The starting design was a 78-residue minibinder directed at Prp, a ribosomal processing cysteine protease from Clostridia. All structures and binding changes described here were predicted by computation, not measured.

Target sequence: MTSVTFFTKSGNLSGFEITGHSGFAGSGNDILCAALSAMTSLVATVMESSGVRHTFETDENIPKALLLTKDTTRITENLLSGLYREVLELAKEYPKHIRVEKREYHKGVN

Starting design: MKRIYRFIQRIRNSEGEEKEFEVEAENLEELAEGLKEIAKEAIEFASKDIKDEELREKVGEAFERFISRAVKELAYAQ

Computed backbone of the complex, before any changes:
């Protein structure tokens, strides 16, 4: 099972975290993981090329990918909403392999 | 100074093989074409041991749609 959490701040998409494997046996699992990896890497590439302040962390052992934006811009909203839409559609088609949620991020609250 | 766009992705298939896909482009049109080309190659590499054509198609369409959106945002930022 791959879990994808999209973060929001004041109703605006601000980042995402992807954890786990899809749990799909064989190469089907590889395809879904490859798609998620490719789209998230492309988000980071666009943000770097556009000067959007962000952090992008990956860990192959957990596994995990985490992207957080510093600012909300037109580019961040369009990229993250587009990613959210595509991931949501894949999760609808493959609910036993991908789970998606949104979570509000509260700055300065523990 | 020429603008260089570079995208690198490493994919591992079910046999444990790894393959790196790279696009290096001097403009957004070339980047979009390169990304779409490697998308097809990466999906084929990741799925070479399965015959689930519907899965390949769904994943391919999702990535191609997202490539188009990503390039549009780069164009807007220019």
């Amino acid at each position: 099972m791959t879990s994808v959490t999209f973060f929001t701040k004041s109703g605006n998409l601000s980042g995402f975290e992807i954890t786990g494997h899809s749990g799909f046996a064989g190469s089907g699992n590889d395809i879904l993981c490859a798609a998620l990896s490719a789209m998230t890497s492309l988000v980071a590439t666009v943000m770097e090329s556009s000067g959007v302040r962000h952090t992008f962390e990956t860990d192959e052992n957990i596994p995990k990918a985490l992207l957080l934006t510093k600012d909300t811009t037109r580019i961040t909203e369009n990229l993250l909403s587009g990613l959210y839409r595509e991931v949501l559609e894949l999760a609808k088609e493959y609910p036993k392999h991908i789970r998606v949620e949104k979570r509000e991020y509260h700055k300065g609250v523990n | 100074m020429k603008r260089i766009y570079r995208f690198i992705q490493r994919i591992r298939n079910s046999e444990g093989e790894e393959k790196e896909f790279e696009v290096e482009a001097e403009n957004l049109e070339e980047l979009a074409e390169g990304l779409k080309e490697i998308a097809k190659e990466a999906i084929e590499f990741a799925s070479k041991d399965i015959k689930d054509e519907e899965l390949r198609e769904k994943v391919g369409e999702a990535f191609e749609r997202f490539i188009s959106r990503a390039v549009k945002e780069l164009a807007y930022a220019q």

The binder lay against a largely helical surface. Its second helix ran from target Ile31, Leu32 and Tyr94 at one end, past Met39 and Leu42, to Val46, Arg74 and Asn78 at the other. Midway along, binder Phe66 sat in a hydrophobic pocket and binder Arg65 formed a salt bridge with target Glu86. The binder's first strand flanked the target helix bearing Ala34, Ala38 and Ser41.

## Round 1: S14G

What S14G produced was essentially unaltered predicted binding. This binder loop residue hydrogen-bonded to target Asp30 through its backbone, and glycine did the same, which suggested that the serine side chain was dispensable.

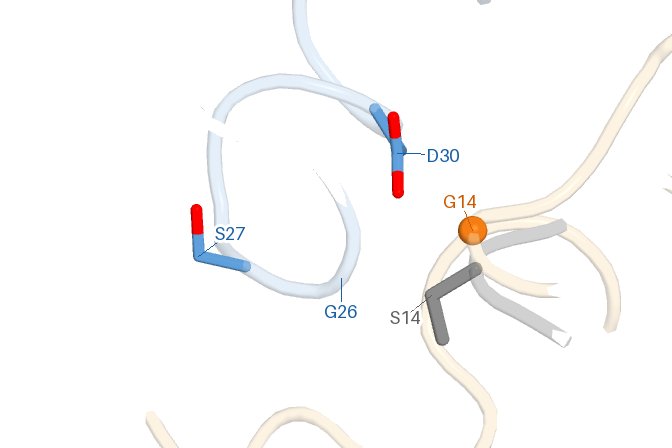
S14G near target Gly26, Ser27 and Asp30, with the old side chain gray, the new one orange and target residues blue. In every panel, a dashed line is a polar contact in that particular model; the text counts only contacts that most of the models share.

## Round 2: V59M and E73D

In this binder, V59M with E73D sharply reduced predicted binding. Both positions lay in the second helix, where Val59 had touched target Ile31 and Glu73 had reached target Ile75, Asn78 and Leu79, hydrogen-bonding to the asparagine. No reliable complex emerged. Methionine may have crowded its site, or aspartate may have been too short.

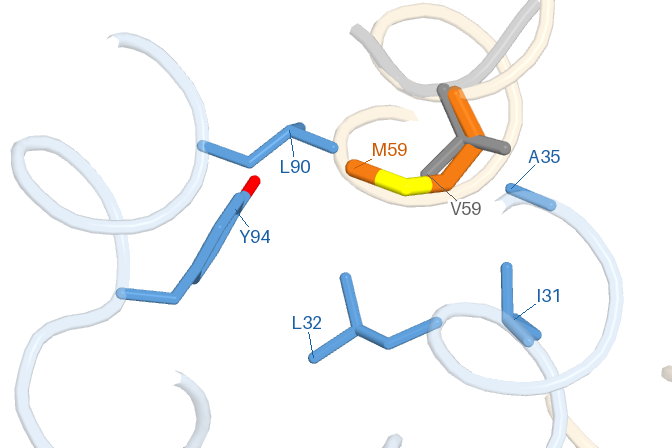
V59M beside target Ile31, Leu32 and Ala35.

## Round 3: I11S and A70R

Once I11S and A70R were made, the modelled interaction was severely undermined. Binder Ile11, in the first strand, had rested on target Ala34, and binder Ala70, in the second helix, on target Leu42. The variant could not be placed with confidence. Either the loss of nonpolar surface or a bulky charge beside leucine could have been responsible.

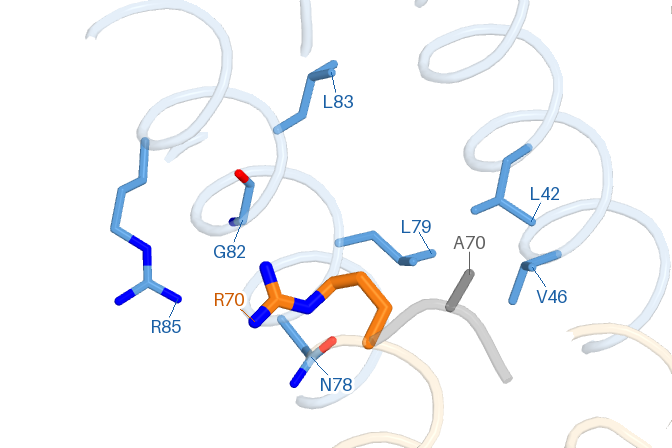
A70R among target Leu42, Val46, Asn78 and Leu79.

## Round 4: Q9K

In terms of predicted binding, Q9K left the binder on par with the current lead. In the first strand, glutamine had touched target Ala38 and hydrogen-bonded to the backbone of target Ala34. Lysine bonded instead to target Ser37 and Ser41, while binder Ala46 lost target Ile31. The exchange of polar partners apparently brought no net gain.

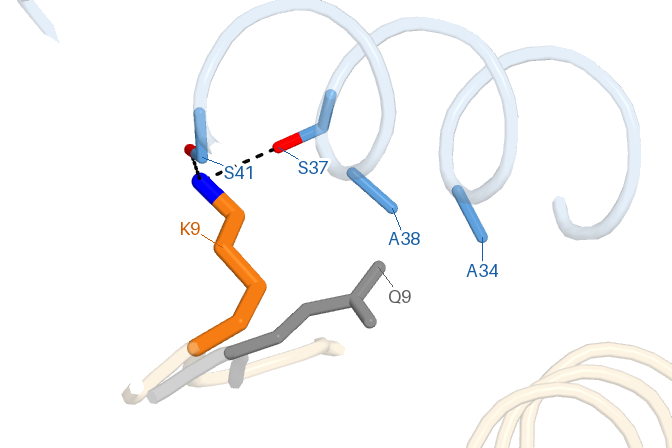
Q9K facing target Ala34, Ser37, Ala38 and Ser41.

## Round 5: L55Y and R69V

Here L55Y and R69V, both in the second helix, were examined. Computed binding was largely unaffected. Leu55 had contacted target Gly28, Ile31, Leu32 and Tyr94; tyrosine kept Ile31 and Tyr94 and added His97. Valine gave up the arginine's contact with target Gly82 and only grazed Asn78. New contacts elsewhere, including binder Arg56 with target Ile31, may have offset the losses.

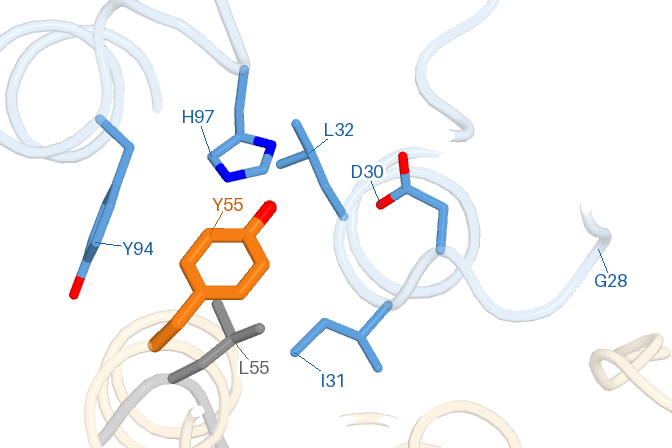
L55Y near target Ile31, Leu32, Tyr94 and His97.

## Round 6: A46L and E73H

The pairing of A46L and E73H produced far weaker predicted binding. Ala46, in the binder's first helix, had lain against target Ile31, and binder Glu73 had bonded to target Asn78. With no dependable structure, the cause remained open: leucine might not have fitted the alanine's space, and histidine might not have reproduced the glutamate's bond.

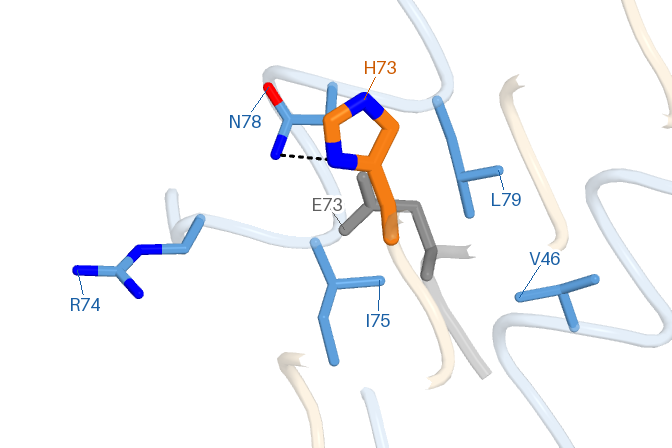
E73H near target Ile75, Asn78 and Leu79.

## Round 7: D52N and L55M

Together, D52N and L55M boosted predicted binding, and the variant became the current lead. In the binder loop before the second helix, Asp52 had made no lasting contact, whereas asparagine settled against target Ile31. Met55 kept the leucine's partners. Binder Arg56, Val59 and Ala62 gained target Ile31, Leu32 and Leu90, respectively, while binder Ile50 lost Ile31. A neutral amide and a flexible side chain plausibly suited this nonpolar patch, although their contributions could not be separated.

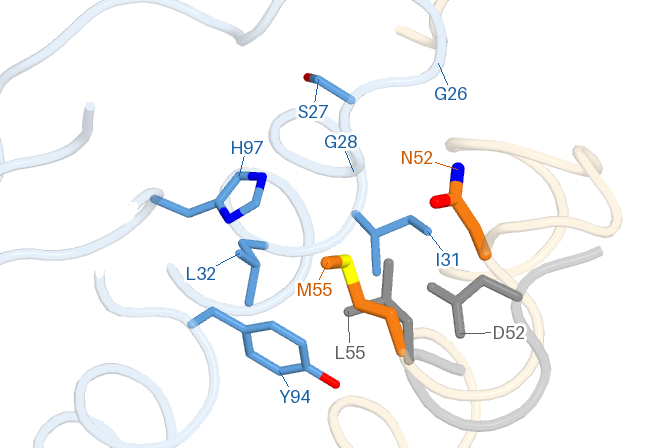
L55M and D52N around target Gly28, Ile31, Leu32 and Tyr94.

## Round 8: L74K

With L74K in place, the predicted interaction was greatly weakened. Near the end of the binder's second helix, leucine had covered target Val46; the lysine variant yielded no trustworthy complex. Because the substitution stood alone, it implied that this site needed nonpolar cover and tolerated a charge poorly.

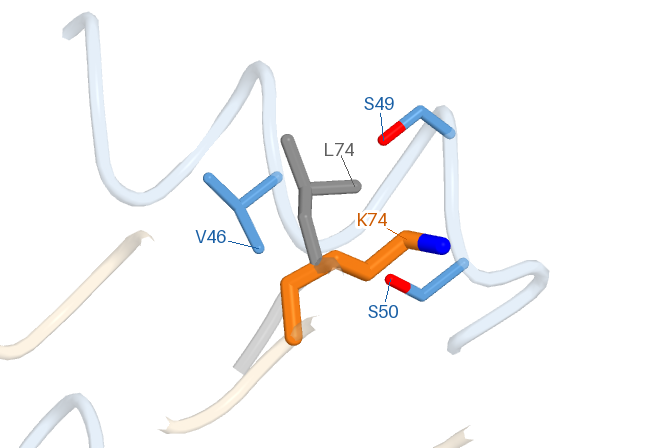
L74K opposite target Val46, Ser49 and Ser50.

## Round 9: Q9H

For binding the target, Q9H was predicted to make the binder superior to the current lead, and it was carried forward. Histidine exchanged the glutamine's bond to the target Ala34 backbone for hydrogen bonds to Ser37, Ser41 and the Ala38 backbone. Binder Phe63 also gained target Ala35. Lysine had reached the same serines without benefit, so the ring's fit against Ala38 may have mattered in this background.

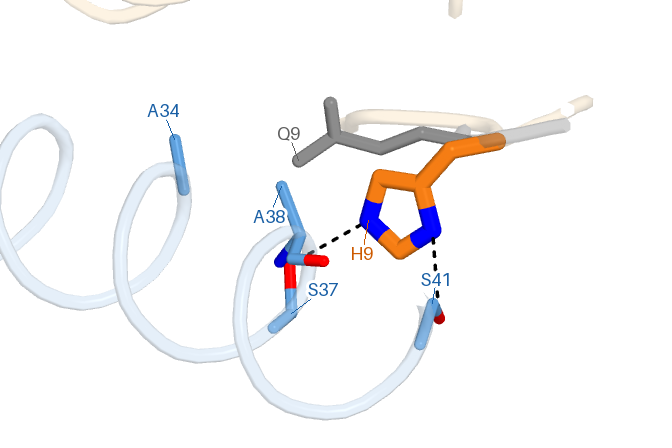
Q9H alongside target Ala34, Ser37, Ala38 and Ser41.

## Round 10: F66M and L74R

This round examined F66M and L74R in the second helix. Modelled binding was greatly diminished. Phe66 had filled the pocket of target Met39, Leu42, Val43, Leu79, Gly82 and Leu83; methionine lost Leu42, Val43 and Leu79 while reaching Glu86. The binder's new arginine left target Val46 and merely brushed Ser49. Given round 8, that charge might have accounted for the decline by itself.

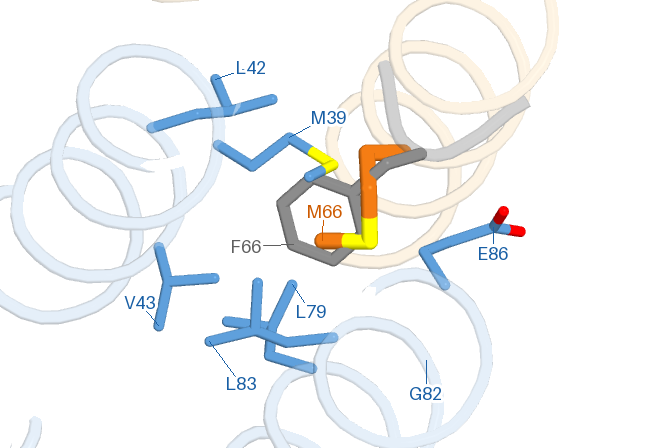
F66M amid target Met39, Leu42, Val43, Leu79 and Leu83.

## Round 11: M55L and E73Q

What M55L and E73Q produced was weaker predicted binding. At one end of the second helix, leucine kept the methionine's partners except target His97. At the other, glutamine preserved the bond to target Asn78 and added contact with Ile75 and Leu79. Binder Leu35 and Phe63 lost target Leu42 and Ala35, respectively. These small shifts did not clearly explain the decline or assign it to either substitution.

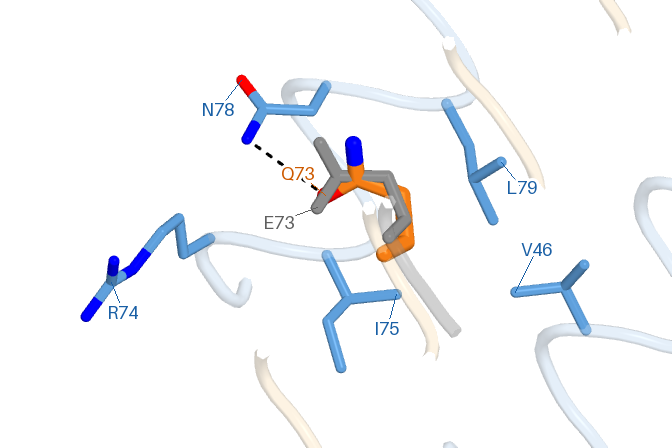
E73Q beside target Ile75, Asn78 and Leu79.

## Round 12: N52Y and F66I

In this binder, N52Y with F66I scarcely altered predicted binding. The loop tyrosine retained target Ile31 and extended to Ser27 and Gly28. In the central pocket, isoleucine kept target Met39 and Leu83 and met Glu86, but lost Leu42, Val43, Leu79 and Gly82. The wider loop contact, or a new salt bridge from binder Arg10 to target Glu60, may have compensated.

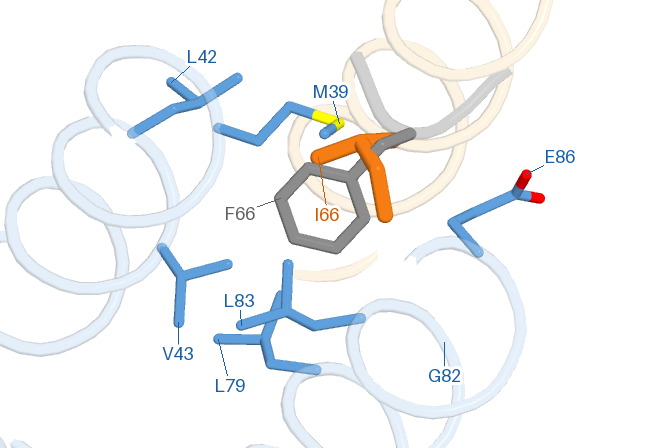
F66I among target Met39, Leu42, Leu83 and Glu86.

## Round 13: F66Y

Once F66Y was made, the computed interaction remained much as in the current lead. Tyrosine occupied most of the same pocket, losing target Leu42, touching Glu86 and hydrogen-bonding to the Leu79 backbone. That bond presumably paid for burying the hydroxyl without adding any advantage.

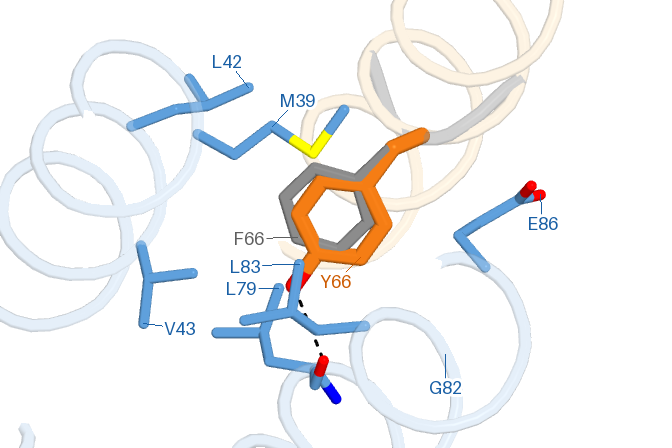
F66Y surrounded by target Met39, Val43, Leu79, Leu83 and Glu86.

## Round 14: A42I and F63M

In terms of predicted binding, A42I and F63M made the binder superior to the current lead, which the variant replaced. In the binder's first helix, Ala42 had lacked a stable partner, but isoleucine reached target Ala34. In the second, methionine kept target Ala35 and Met39 and released Ala38. Binder Ile11 lost Ala34, and binder His9 lost its bond to the Ala38 backbone. The pair may have distributed nonpolar bulk better over these small target residues, though neither was tested alone.

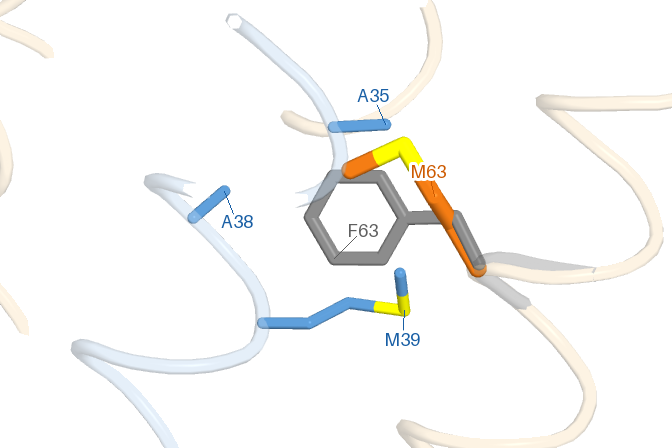
F63M against target Ala35, Ala38 and Met39.

## Round 15: L74V and A77P

Here L74V and A77P were examined at the end of the second helix. Predicted binding was diminished. Valine still touched target Val46, but proline lost the alanine's contact with target Ser50. Binder Tyr76 no longer lay against target Arg74, although binder Glu73 gained a salt bridge to it. Proline, which cannot donate a backbone hydrogen bond, may have distorted the last turn, or valine may have given thinner cover.

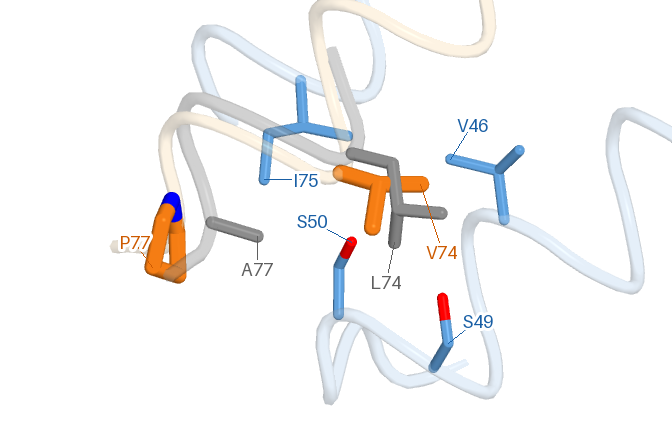
L74V and A77P near target Val46, Ser49, Ser50 and Ile75.

## Round 16: H9Q

The reversion H9Q produced about the same predicted binding. In the first strand, glutamine kept contact with target Ser37 and Ala38 and hydrogen-bonded to Ser41 instead of Ser37, while binder Ile11 regained target Ala34. The advantage of histidine in round 9 thus seemed to depend on its surroundings, perhaps on the backbone bond lost in round 14.

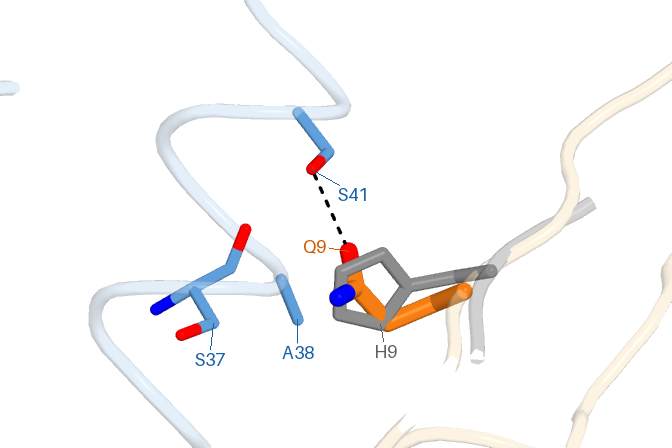
H9Q next to target Ser37, Ala38 and Ser41.

## Round 17: D49E

In this binder, D49E did not appreciably alter modelled binding. Aspartate and glutamate alike only skimmed target Gly26 from a binder loop, so the longer side chain, carrying the same charge, seemingly found nothing further to engage.

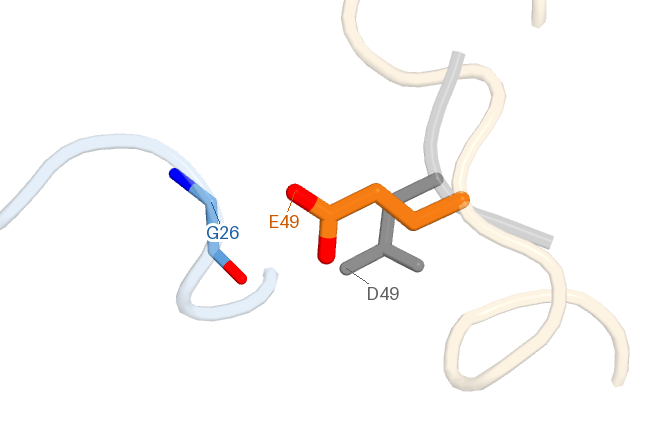
D49E near target Gly26.

## Round 18: R12K

After R12K, the predicted interaction was essentially preserved. Arginine in the binder's first strand had formed a salt bridge with target Glu60, whereas lysine made no persistent contact. The bridge therefore appeared to contribute little, as is common for exposed ion pairs.

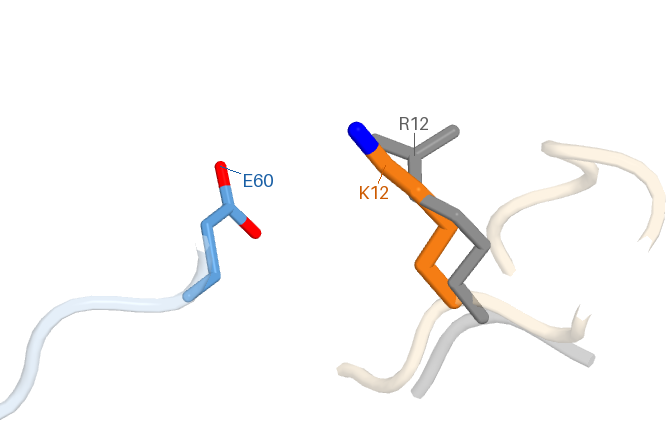
R12K near target Glu60.

## The final design and the target's preferences

The best design overall came from round 14 and carried Q9H, A42I, D52N, L55M and F63M. It had a confidently modelled interface and was predicted to bind far better than the starting design.

Final design: MKRIYRFIHRIRNSEGEEKEFEVEAENLEELAEGLKEIAKEIIEFASKDIKNEEMREKVGEAMERFISRAVKELAYAQ

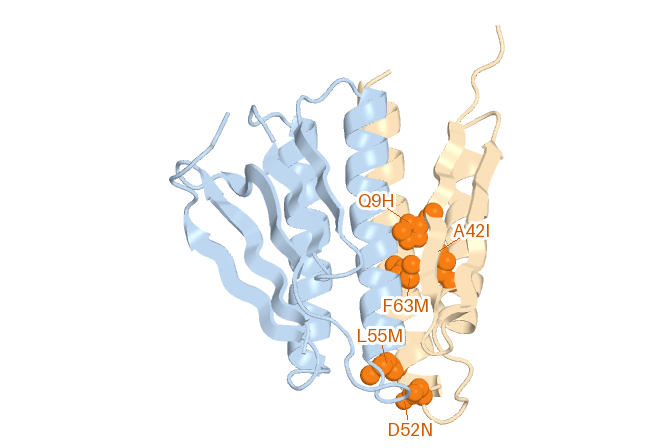
The final complex, with the target pale blue, the binder pale orange and side chains differing from the start as orange spheres.

The predictions favored nonpolar cover along the target's helices. The clearest requirement was at binder position 74, where leucine covered target Val46. In the central pocket, phenylalanine and tyrosine served equally at binder position 66, and isoleucine was tolerated alongside N52Y. Around target Ile31, Leu32 and Tyr94, the favored pairing was a neutral binder Asn52 with Met55; over target Ala34, Ala35 and Met39, it was binder Ile42 with Met63.

Polar side chains suited the margins. At binder position 9, facing target Ser37 and Ser41, the predictions favored a hydrogen-bonding residue, with histidine ahead in only one background. They also supported keeping binder Glu73 opposite target Asn78, although every unfavorable replacement there came with a second substitution. Binder positions 12, 14 and 49 accepted the modest changes tried.

Above all, the predictions argued against a positive charge at binder position 74. On the weaker evidence of paired substitutions, they also discouraged larger residues at binder positions 46, 59 and 70, serine at 11 and proline at 77.